The binder covered a surface of the DUF2267 domain-containing protein from Amycolatopsis where several helices met an extended loop near the C-terminus. Nothing described here was measured: both the structures and the effects on binding were computed.

Target sequence: MSVHTDPFARAESTARAWLALVGRELGTDDRVLAHRVLRAWLHGVRDRLPVGPAVRFAAQLPVLLRGEFFDGWNPARVPVPGDVAEFCEQFAAEAGIHQSQVADAVTAVGAALDTSCSAGNLGHVLAALPHPLRTLLTPVAGEPVRTGEGNGR

Starting minibinder, 92 residues: GEEEKRLREKAQSALLRLRKALKDNGHSEIKLEDYFDEDNNVDFAALAKAMEGADEESKKELRKFHRYSAEYMVPTGGDPEKMKPLKEALHQ

Here is the predicted structure of the unmutated complex.
């Protein structure tokens, strides 16, 4: 059965492509880490969006990652407060990374999603975030330069 | 603390390098001050859009400033008072 005729194989292949891009942006071959980081990003953003924008953002995701986005969502309790410190603390805890790694991880996911989503649409969806989070989370197009590594290749 | 100061200075330097790259590459019409709001948040979406036609050196400096701003925002929470020195670097 080819990937073109098997919808589960196609869904899996698409999700794996997005995870591989997250891993490349993170500079890691650790796919479990890439998945935890992506999941933490999705949940942190989901919970700080009103319900409408959250649903519209989820529509940008391949179906398996859309399932991840909604896993554990309580729409009766969103949006949660949008302060940056709380977002970063919760992100680090869910991703299993140190606070000093948060900026690189957040930027890496943003770059991967900006590449994977329709051009400009991620920025429009994130415009519903409180402004400091919007500044932190809105990707800038192009090849990322990792923080702390100097000028990249 | 010392780490916070280091991150602030790193972001300030990246902002000044971005300004220099824009000037050196013929994009002096892009005034970086205009992209800071009243709470000293940077509107990276608007700035990136304004720079769509810019050269690759300037776009690279934008990406560095974006990343270093994110580094500084983690410990500071994006507090307007702590972000203010970034904007002020453009006037010095």
């Amino acid at each position: 059965m080819s990937v073109h005729t098997d919808p589960f194989a196609r869904a899996e292949s698409t999700a794996r492509a997005w995870l591989a891009l997250v891993g490349r942006e993170l500079g890691t071959d650790d796919r479990v880490l890439a998945h935890r980081v992506l999941r933490a990003w999705l949940h942190g953003v989901r919970d700080r969006l009103p319900v409408g924008p959250a649903v519209r953002f989820a529509a940008q995701l391949p179906v398996l990652l859309r399932g991840e986005f909604f896993d554990g969502w309580n729409p009766a309790r969103v949006p949660v407060p949008g302060d940056v410190a709380e977002f970063c603390e919760q992100f680090a805890a869910e991703a299993g990374i140190h606070q000093s790694q948060v900026a690189d991880a957040v930027t890496a996911v943003g770059a991967a999603l900006d590449t994977s989503c329709s051009a400009g649409n991620l920025g429009h969806v994130l415009a519903a975030l409180p402004h400091p989070l919007r500044t932190l989370l809105t990707p800038v197009a192009g090849e990322p330069v990792r923080t702390g590594e100097g000028n990249g290749r | 603390g010392e780490e916070e100061k280091r991150l602030r200075e790193k972001a300030q330097s990246a902002l000044l390098r971005l300004r220099k790259a824009l000037k050196d590459n013929g994009h002096s019409e892009i005034k970086l001050e205009d992209y800071f709001d009243e709470d000293n948040n940077v509107d990276f979406a608007a700035l990136a859009k304004a720079m769509e036609g810019a050269d690759e050196e300037s776009k690279k400096e934008l990406r560095k400033f974006h990343r270093y701003s994110a580094e500084y925002m983690v410990p500071t929470g994006g507090d307007p008072e702590k972000m203010k020195p970034l904007k002020e670097a453009l006037h010095q």

The binder's third helix lay across this surface, touching target residues that included Ala103, Leu136 and Val140, while a binder loop met target His131, Pro132 and Thr135. Each variant was built on and compared with the reference, the best design so far, which was initially the starting sequence.

## Variant 1: p.Met73Phe

Binder Met73, in helix 3, rested against target Pro132, Thr135 and Leu136. Were the binder to take on p.Met73Phe, the predicted result would be a large loss of binding. Phenylalanine kept these partners and reached target Val84, but contacts with target Thr147 disappeared elsewhere. The rigid ring may have fitted less well than flexible methionine.

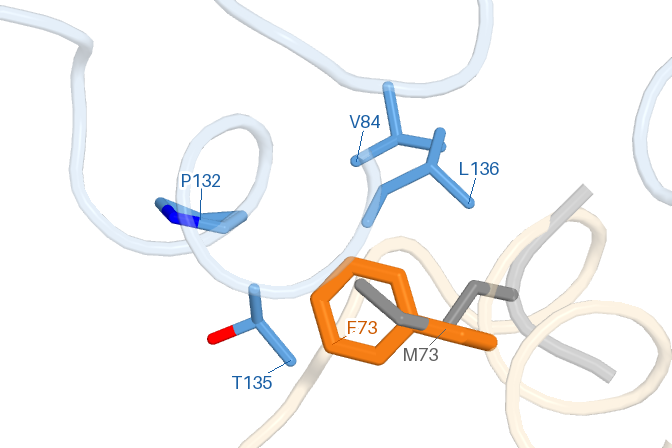
Binder p.Met73Phe, with the old side chain gray, the new one orange, and target Val84, Pro132, Thr135 and Leu136 blue. Here and below, any dashes link polar atoms that lie close in one sampled model; the text goes by what most predictions agree on, which may be fewer bonds.

## Variant 2: p.Asn41Tyr

Asn41, in a binder loop, lay against target His131 and Pro132. In short, the prediction for p.Asn41Tyr was much better binding, and this variant became the reference. Tyrosine touched the same pair, probably offering their rings a broader surface than asparagine had. The contacts with target Thr147 were lost here too, suggesting that they were dispensable.

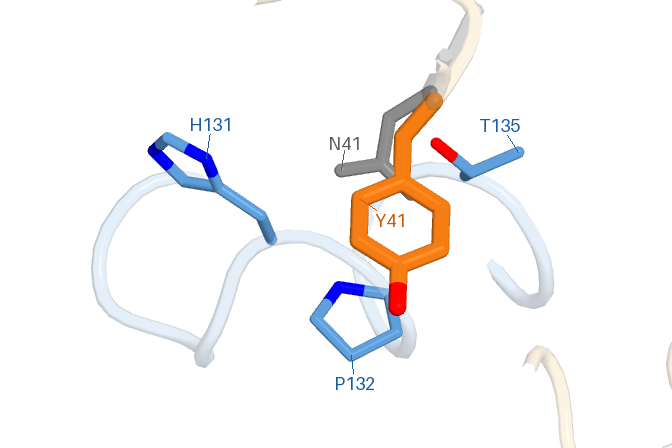
Binder p.Asn41Tyr beside target His131, Pro132 and Thr135.

## Variant 3: p.Ala70Thr

Binder Ala70, in helix 3, only grazed target Ala103, Thr107 and Leu136. Set against the reference, p.Ala70Thr ranked about equally for predicted binding and was not retained. Threonine settled against target Ala103, but the extra bulk apparently added little.

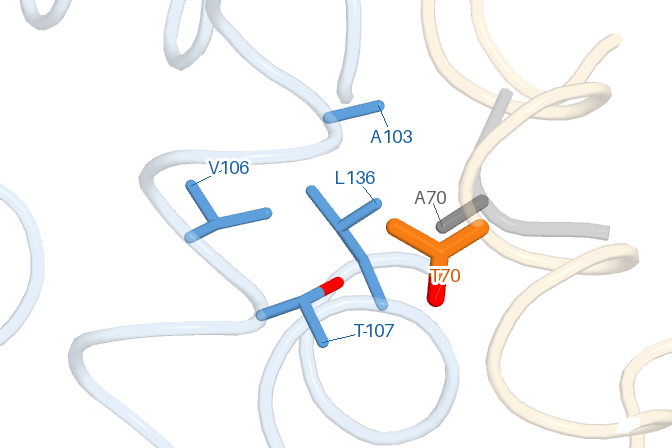
Binder p.Ala70Thr among target Ala103, Val106, Thr107 and Leu136.

## Variant 4: p.Gly78Met

Gly78, in a binder loop, made only a glancing contact with target Val84. When p.Gly78Met was made, predicted binding fell sharply. Methionine reached target Val84, Thr135 and Leu136, but the binder shifted, and its Val42 and Phe44 lost their contacts with target Thr135. Making room for the side chain probably disturbed the existing fit.

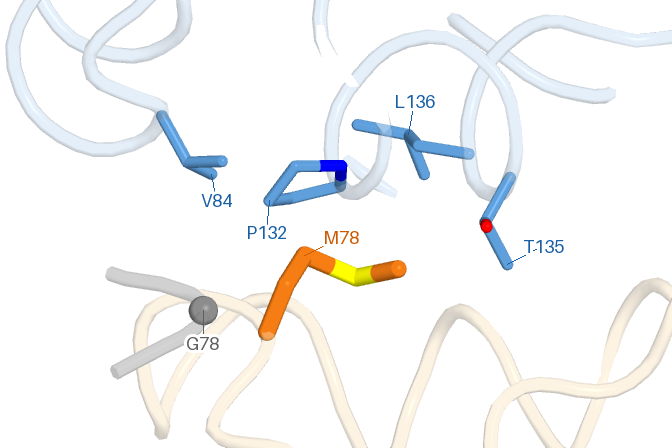
Binder p.Gly78Met with target Val84, Pro132, Thr135 and Leu136.

## Variant 5: p.Asp37Glu

The binder loop residue Asp37 formed a hydrogen bond with target His131. The p.Asp37Glu variant was expected to bind less tightly than the reference. Glutamate merely lay against the histidine, which bonded to binder Asp39 instead. As the charge was unchanged, the longer side chain may have placed its carboxylate less favorably.

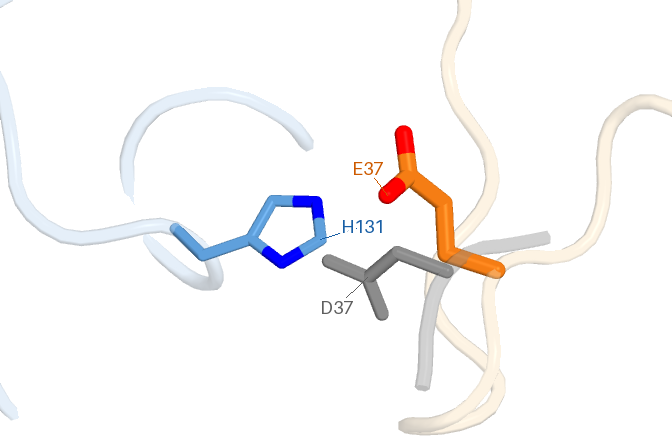
Binder p.Asp37Glu next to target His131.

## Variant 6: p.Arg63Gly

Binder Arg63, in helix 3, touched target Gly142 and Glu143 and hydrogen-bonded to the backbone of the former. Adopting p.Arg63Gly would have left predicted binding about the same, and the reference stood. Glycine only brushed target Val140 and Ala141, so the arginine's contacts seemed to bring little net benefit.

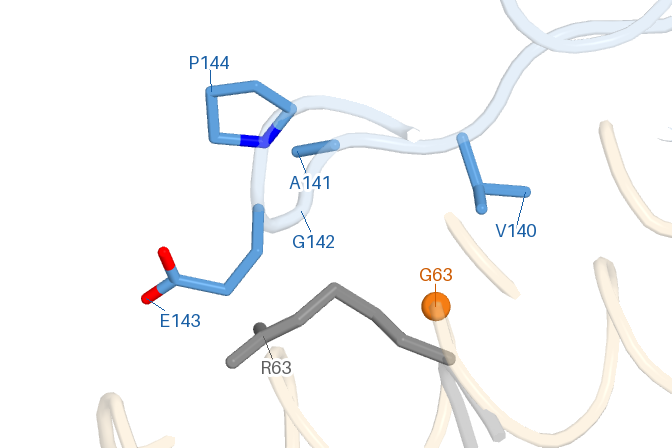
Binder p.Arg63Gly alongside target residues Val140 to Pro144.

## Variant 7: p.His66Ser

Binder His66, in helix 3, lay on target Val140 and hydrogen-bonded to target Glu143 and the Thr138 backbone. The computed verdict on p.His66Ser was little change in binding, and histidine stayed. Serine kept only the Val140 contact, while binder Arg63 and Lys64 gained contacts with the target loop. Either these compensated, or the histidine's hydrogen bonds had been worth little.

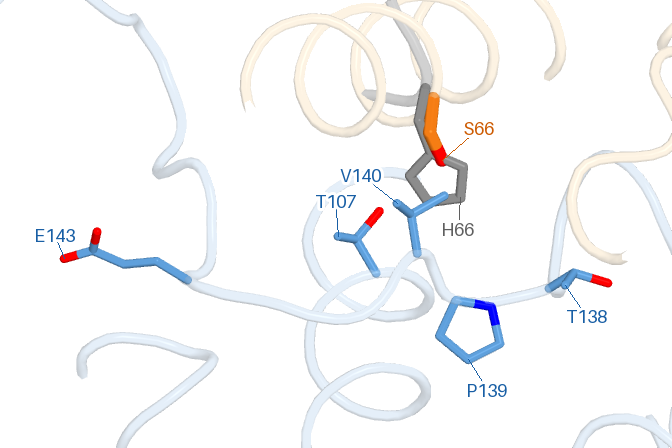
Binder p.His66Ser with target Thr107, Thr138, Pro139, Val140 and Glu143.

## Variant 8: p.Val42Phe

Val42, in a binder loop, hydrogen-bonded through its backbone to target Thr135. Compared with the reference, p.Val42Phe ranked about level for predicted binding and was set aside. The bond persisted, consistent with an interaction that did not involve the binder's side chain.

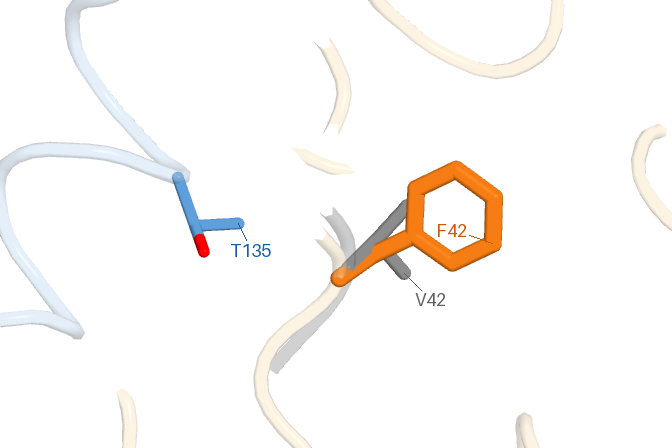
Binder p.Val42Phe near target Thr135.

## Variant 9: p.His66Arg

Binder His66 still engaged Thr138, Val140 and Glu143 of the target loop. With p.His66Arg, predicted binding rose, and this variant became the reference. Arginine lay against target Thr107, Pro139 and Val140, hydrogen-bonded to Thr107 and the Leu136 backbone, and formed a salt bridge with Glu143. Its length and positive charge probably let it engage target helices and loop together, outweighing a lost salt bridge between binder Arg67 and target Asp104.

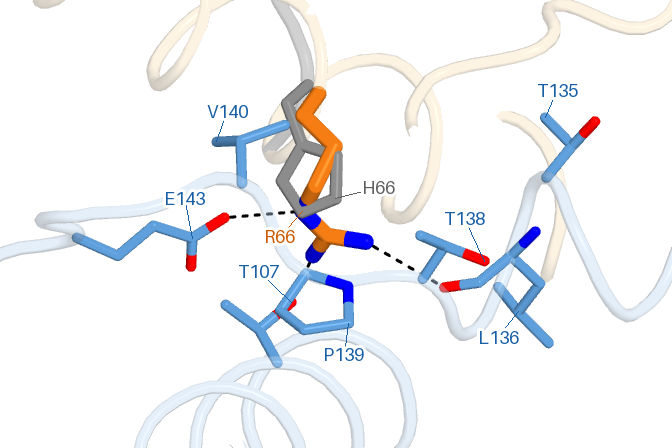
Binder p.His66Arg with target residues including Thr107, Leu136, Pro139, Val140 and Glu143.

## Variant 10: p.Leu62Ile

Binder Leu62, in helix 3, made a hydrophobic contact with target Val140. Were p.Leu62Ile introduced, modelled binding would be essentially unchanged, so leucine remained. Isoleucine met the same valine, suggesting that either branching pattern could cover it.

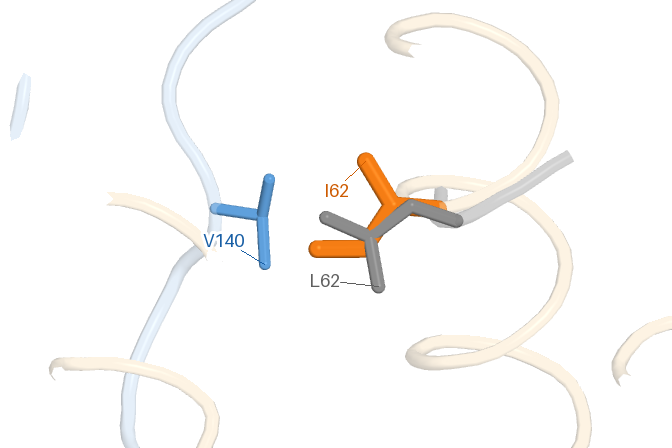
Binder p.Leu62Ile beside target Val140.

## Variant 11: p.Arg66Ile

Binder Arg66 spanned target Thr107, Leu136, Pro139, Val140 and Glu143. Put briefly, p.Arg66Ile was predicted to bind far worse. The variant could not be placed reliably on the target, so its contacts could not be read. Isoleucine lacked arginine's reach and charge, but serine had earlier matched histidine here, so a branched, nonpolar side chain may also have been awkward in itself.

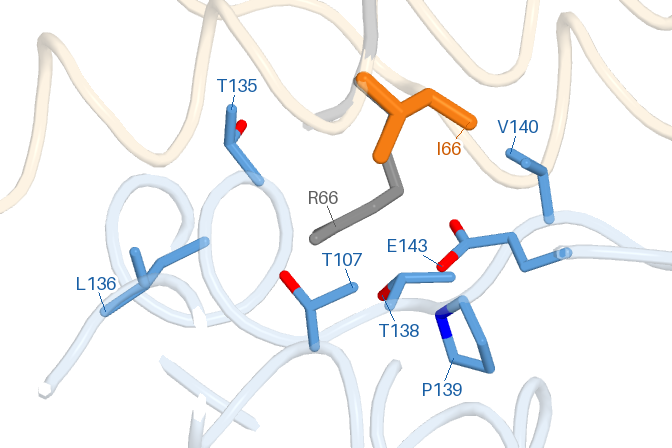
Binder p.Arg66Ile, laid onto the earlier design's pose, with target residues including Thr107, Leu136, Val140 and Glu143.

## Variant 12: p.Val42Phe

In the reference carrying Arg66, binder Val42 still made its backbone hydrogen bond to target Thr135. Benchmarked against this design, p.Val42Phe ranked about equally for predicted binding and was not kept. The backbone bond again survived. Binder Arg66 lost its salt bridge with target Glu143, hinting that this bridge alone did not account for the arginine's value.

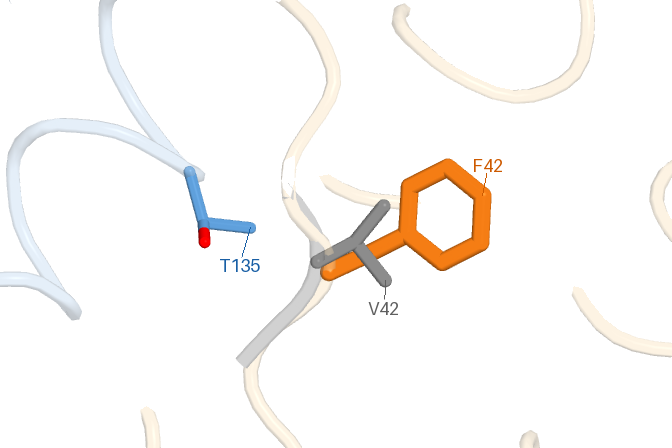
Binder p.Val42Phe with target Thr135.

## Variant 13: p.Gly78Asn

Binder Gly78 sat in its loop just within reach of target Val84. On making p.Gly78Asn, computed binding dropped steeply. Asparagine hydrogen-bonded to target Asp83 and the backbones of Val84 and Ala85, and leaned on Ala85. However, binder Tyr41 left target His131, and binder Arg63 lost contacts with the target loop. As with methionine, local gains seemed to come at the expense of the wider fit.

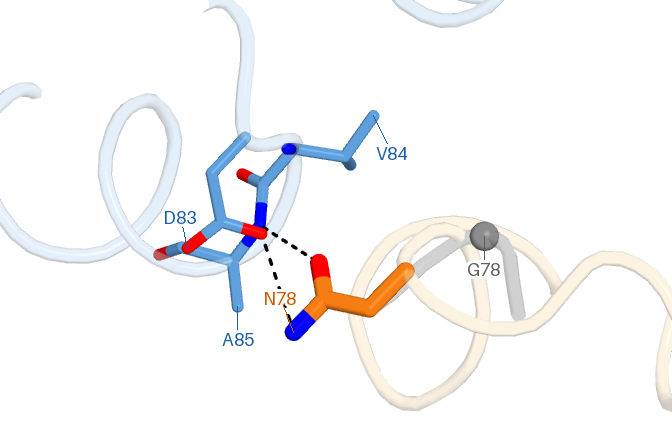
Binder p.Gly78Asn, with the old binder laid onto the new pose, beside target Asp83, Val84 and Ala85.

## Variant 14: p.Glu71His

Binder Glu71, in helix 3, held its negative charge close to that of target Asp104. The p.Glu71His variant was expected to bind about as well as the reference, which was retained. Histidine touched target Ala103 and hydrogen-bonded to Asp104, and binder Arg67 regained its salt bridge with that aspartate. These seemingly favorable contacts did not explain the neutral result.

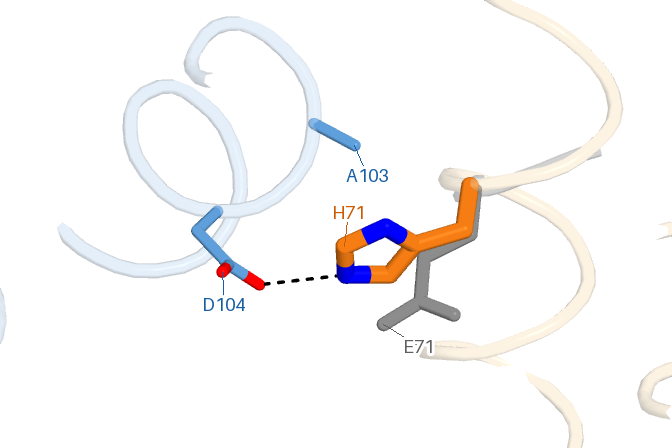
Binder p.Glu71His beside target Ala103 and Asp104.

## Variant 15: p.Met73Phe

Binder Met73 still lay against target Pro132, Thr135 and Leu136. Were this later reference to take on p.Met73Phe, the predicted result would be much weaker binding. The ring again reached target Val84, while binder Val42 and Phe44 lost their hold on target Thr135. Its bulk may have unsettled the neighboring interface, despite some new contacts elsewhere.

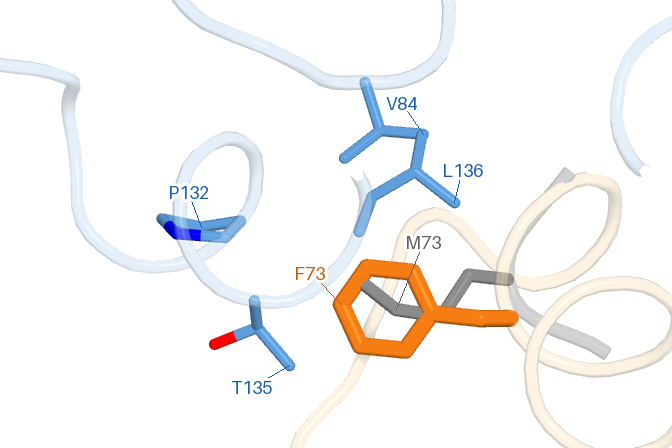
Binder p.Met73Phe among target Val84, Pro132, Thr135 and Leu136.

## Variant 16: p.Met73Gln

The substitution p.Met73Gln put a polar side chain of similar length where binder Met73 covered target Pro132, Thr135 and Leu136. The prediction, in brief, was far worse binding. Glutamine touched target Val84 and Leu136 and hydrogen-bonded to the Pro132 backbone. That bond probably failed to repay the cost of removing water from an amide in a largely nonpolar site.

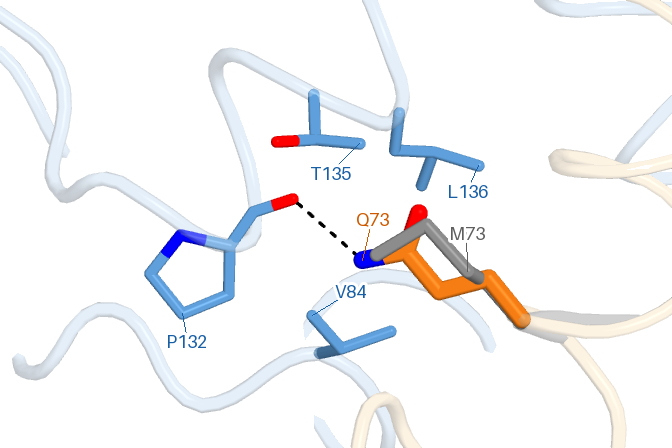
Binder p.Met73Gln among target Val84, Pro132, Thr135 and Leu136.

## The resulting design and the target's preferences

The best design was variant 9, p.Asn41Tyr/p.His66Arg. Its interface was modelled with confidence, and its predicted binding was far better than that of the starting design.

Final sequence: GEEEKRLREKAQSALLRLRKALKDNGHSEIKLEDYFDEDNYVDFAALAKAMEGADEESKKELRKFRRYSAEYMVPTGGDPEKMKPLKEALHQ

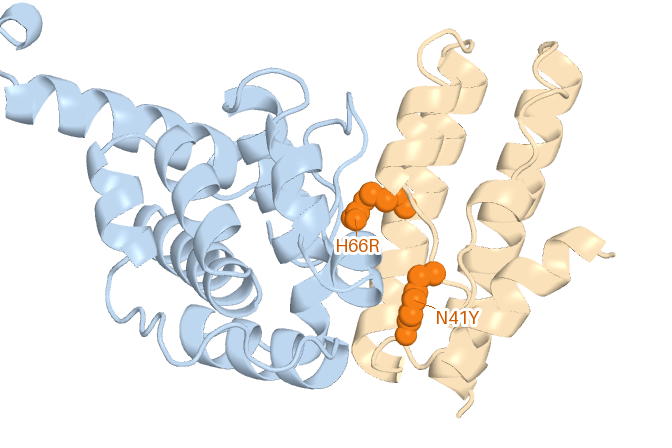
The whole final complex, with the target pale blue, the binder pale orange and the side chains that differ from the start as orange spheres.

The predictions favored tyrosine's broad ring at binder position 41, against target His131 and Pro132, and a long, positively charged arginine at 66, reaching from target Thr107 to the loop around Val140. They also favored flexible, nonpolar methionine at binder position 73, over target Pro132, Thr135 and Leu136, together with a short aspartate at 37 and glycine at 78. Binder positions 42, 62, 63, 70 and 71 tolerated the substitutions tried, while the hydrophobic contacts of binder Phe44 and Val74 were never tested directly.

The predictions argued against phenylalanine or glutamine at binder position 73, methionine or asparagine at 78, isoleucine at 66 and glutamate at 37. Several of these substitutions added local contacts yet lowered predicted binding, so a new contact on this surface was best judged alongside the fit of the whole interface.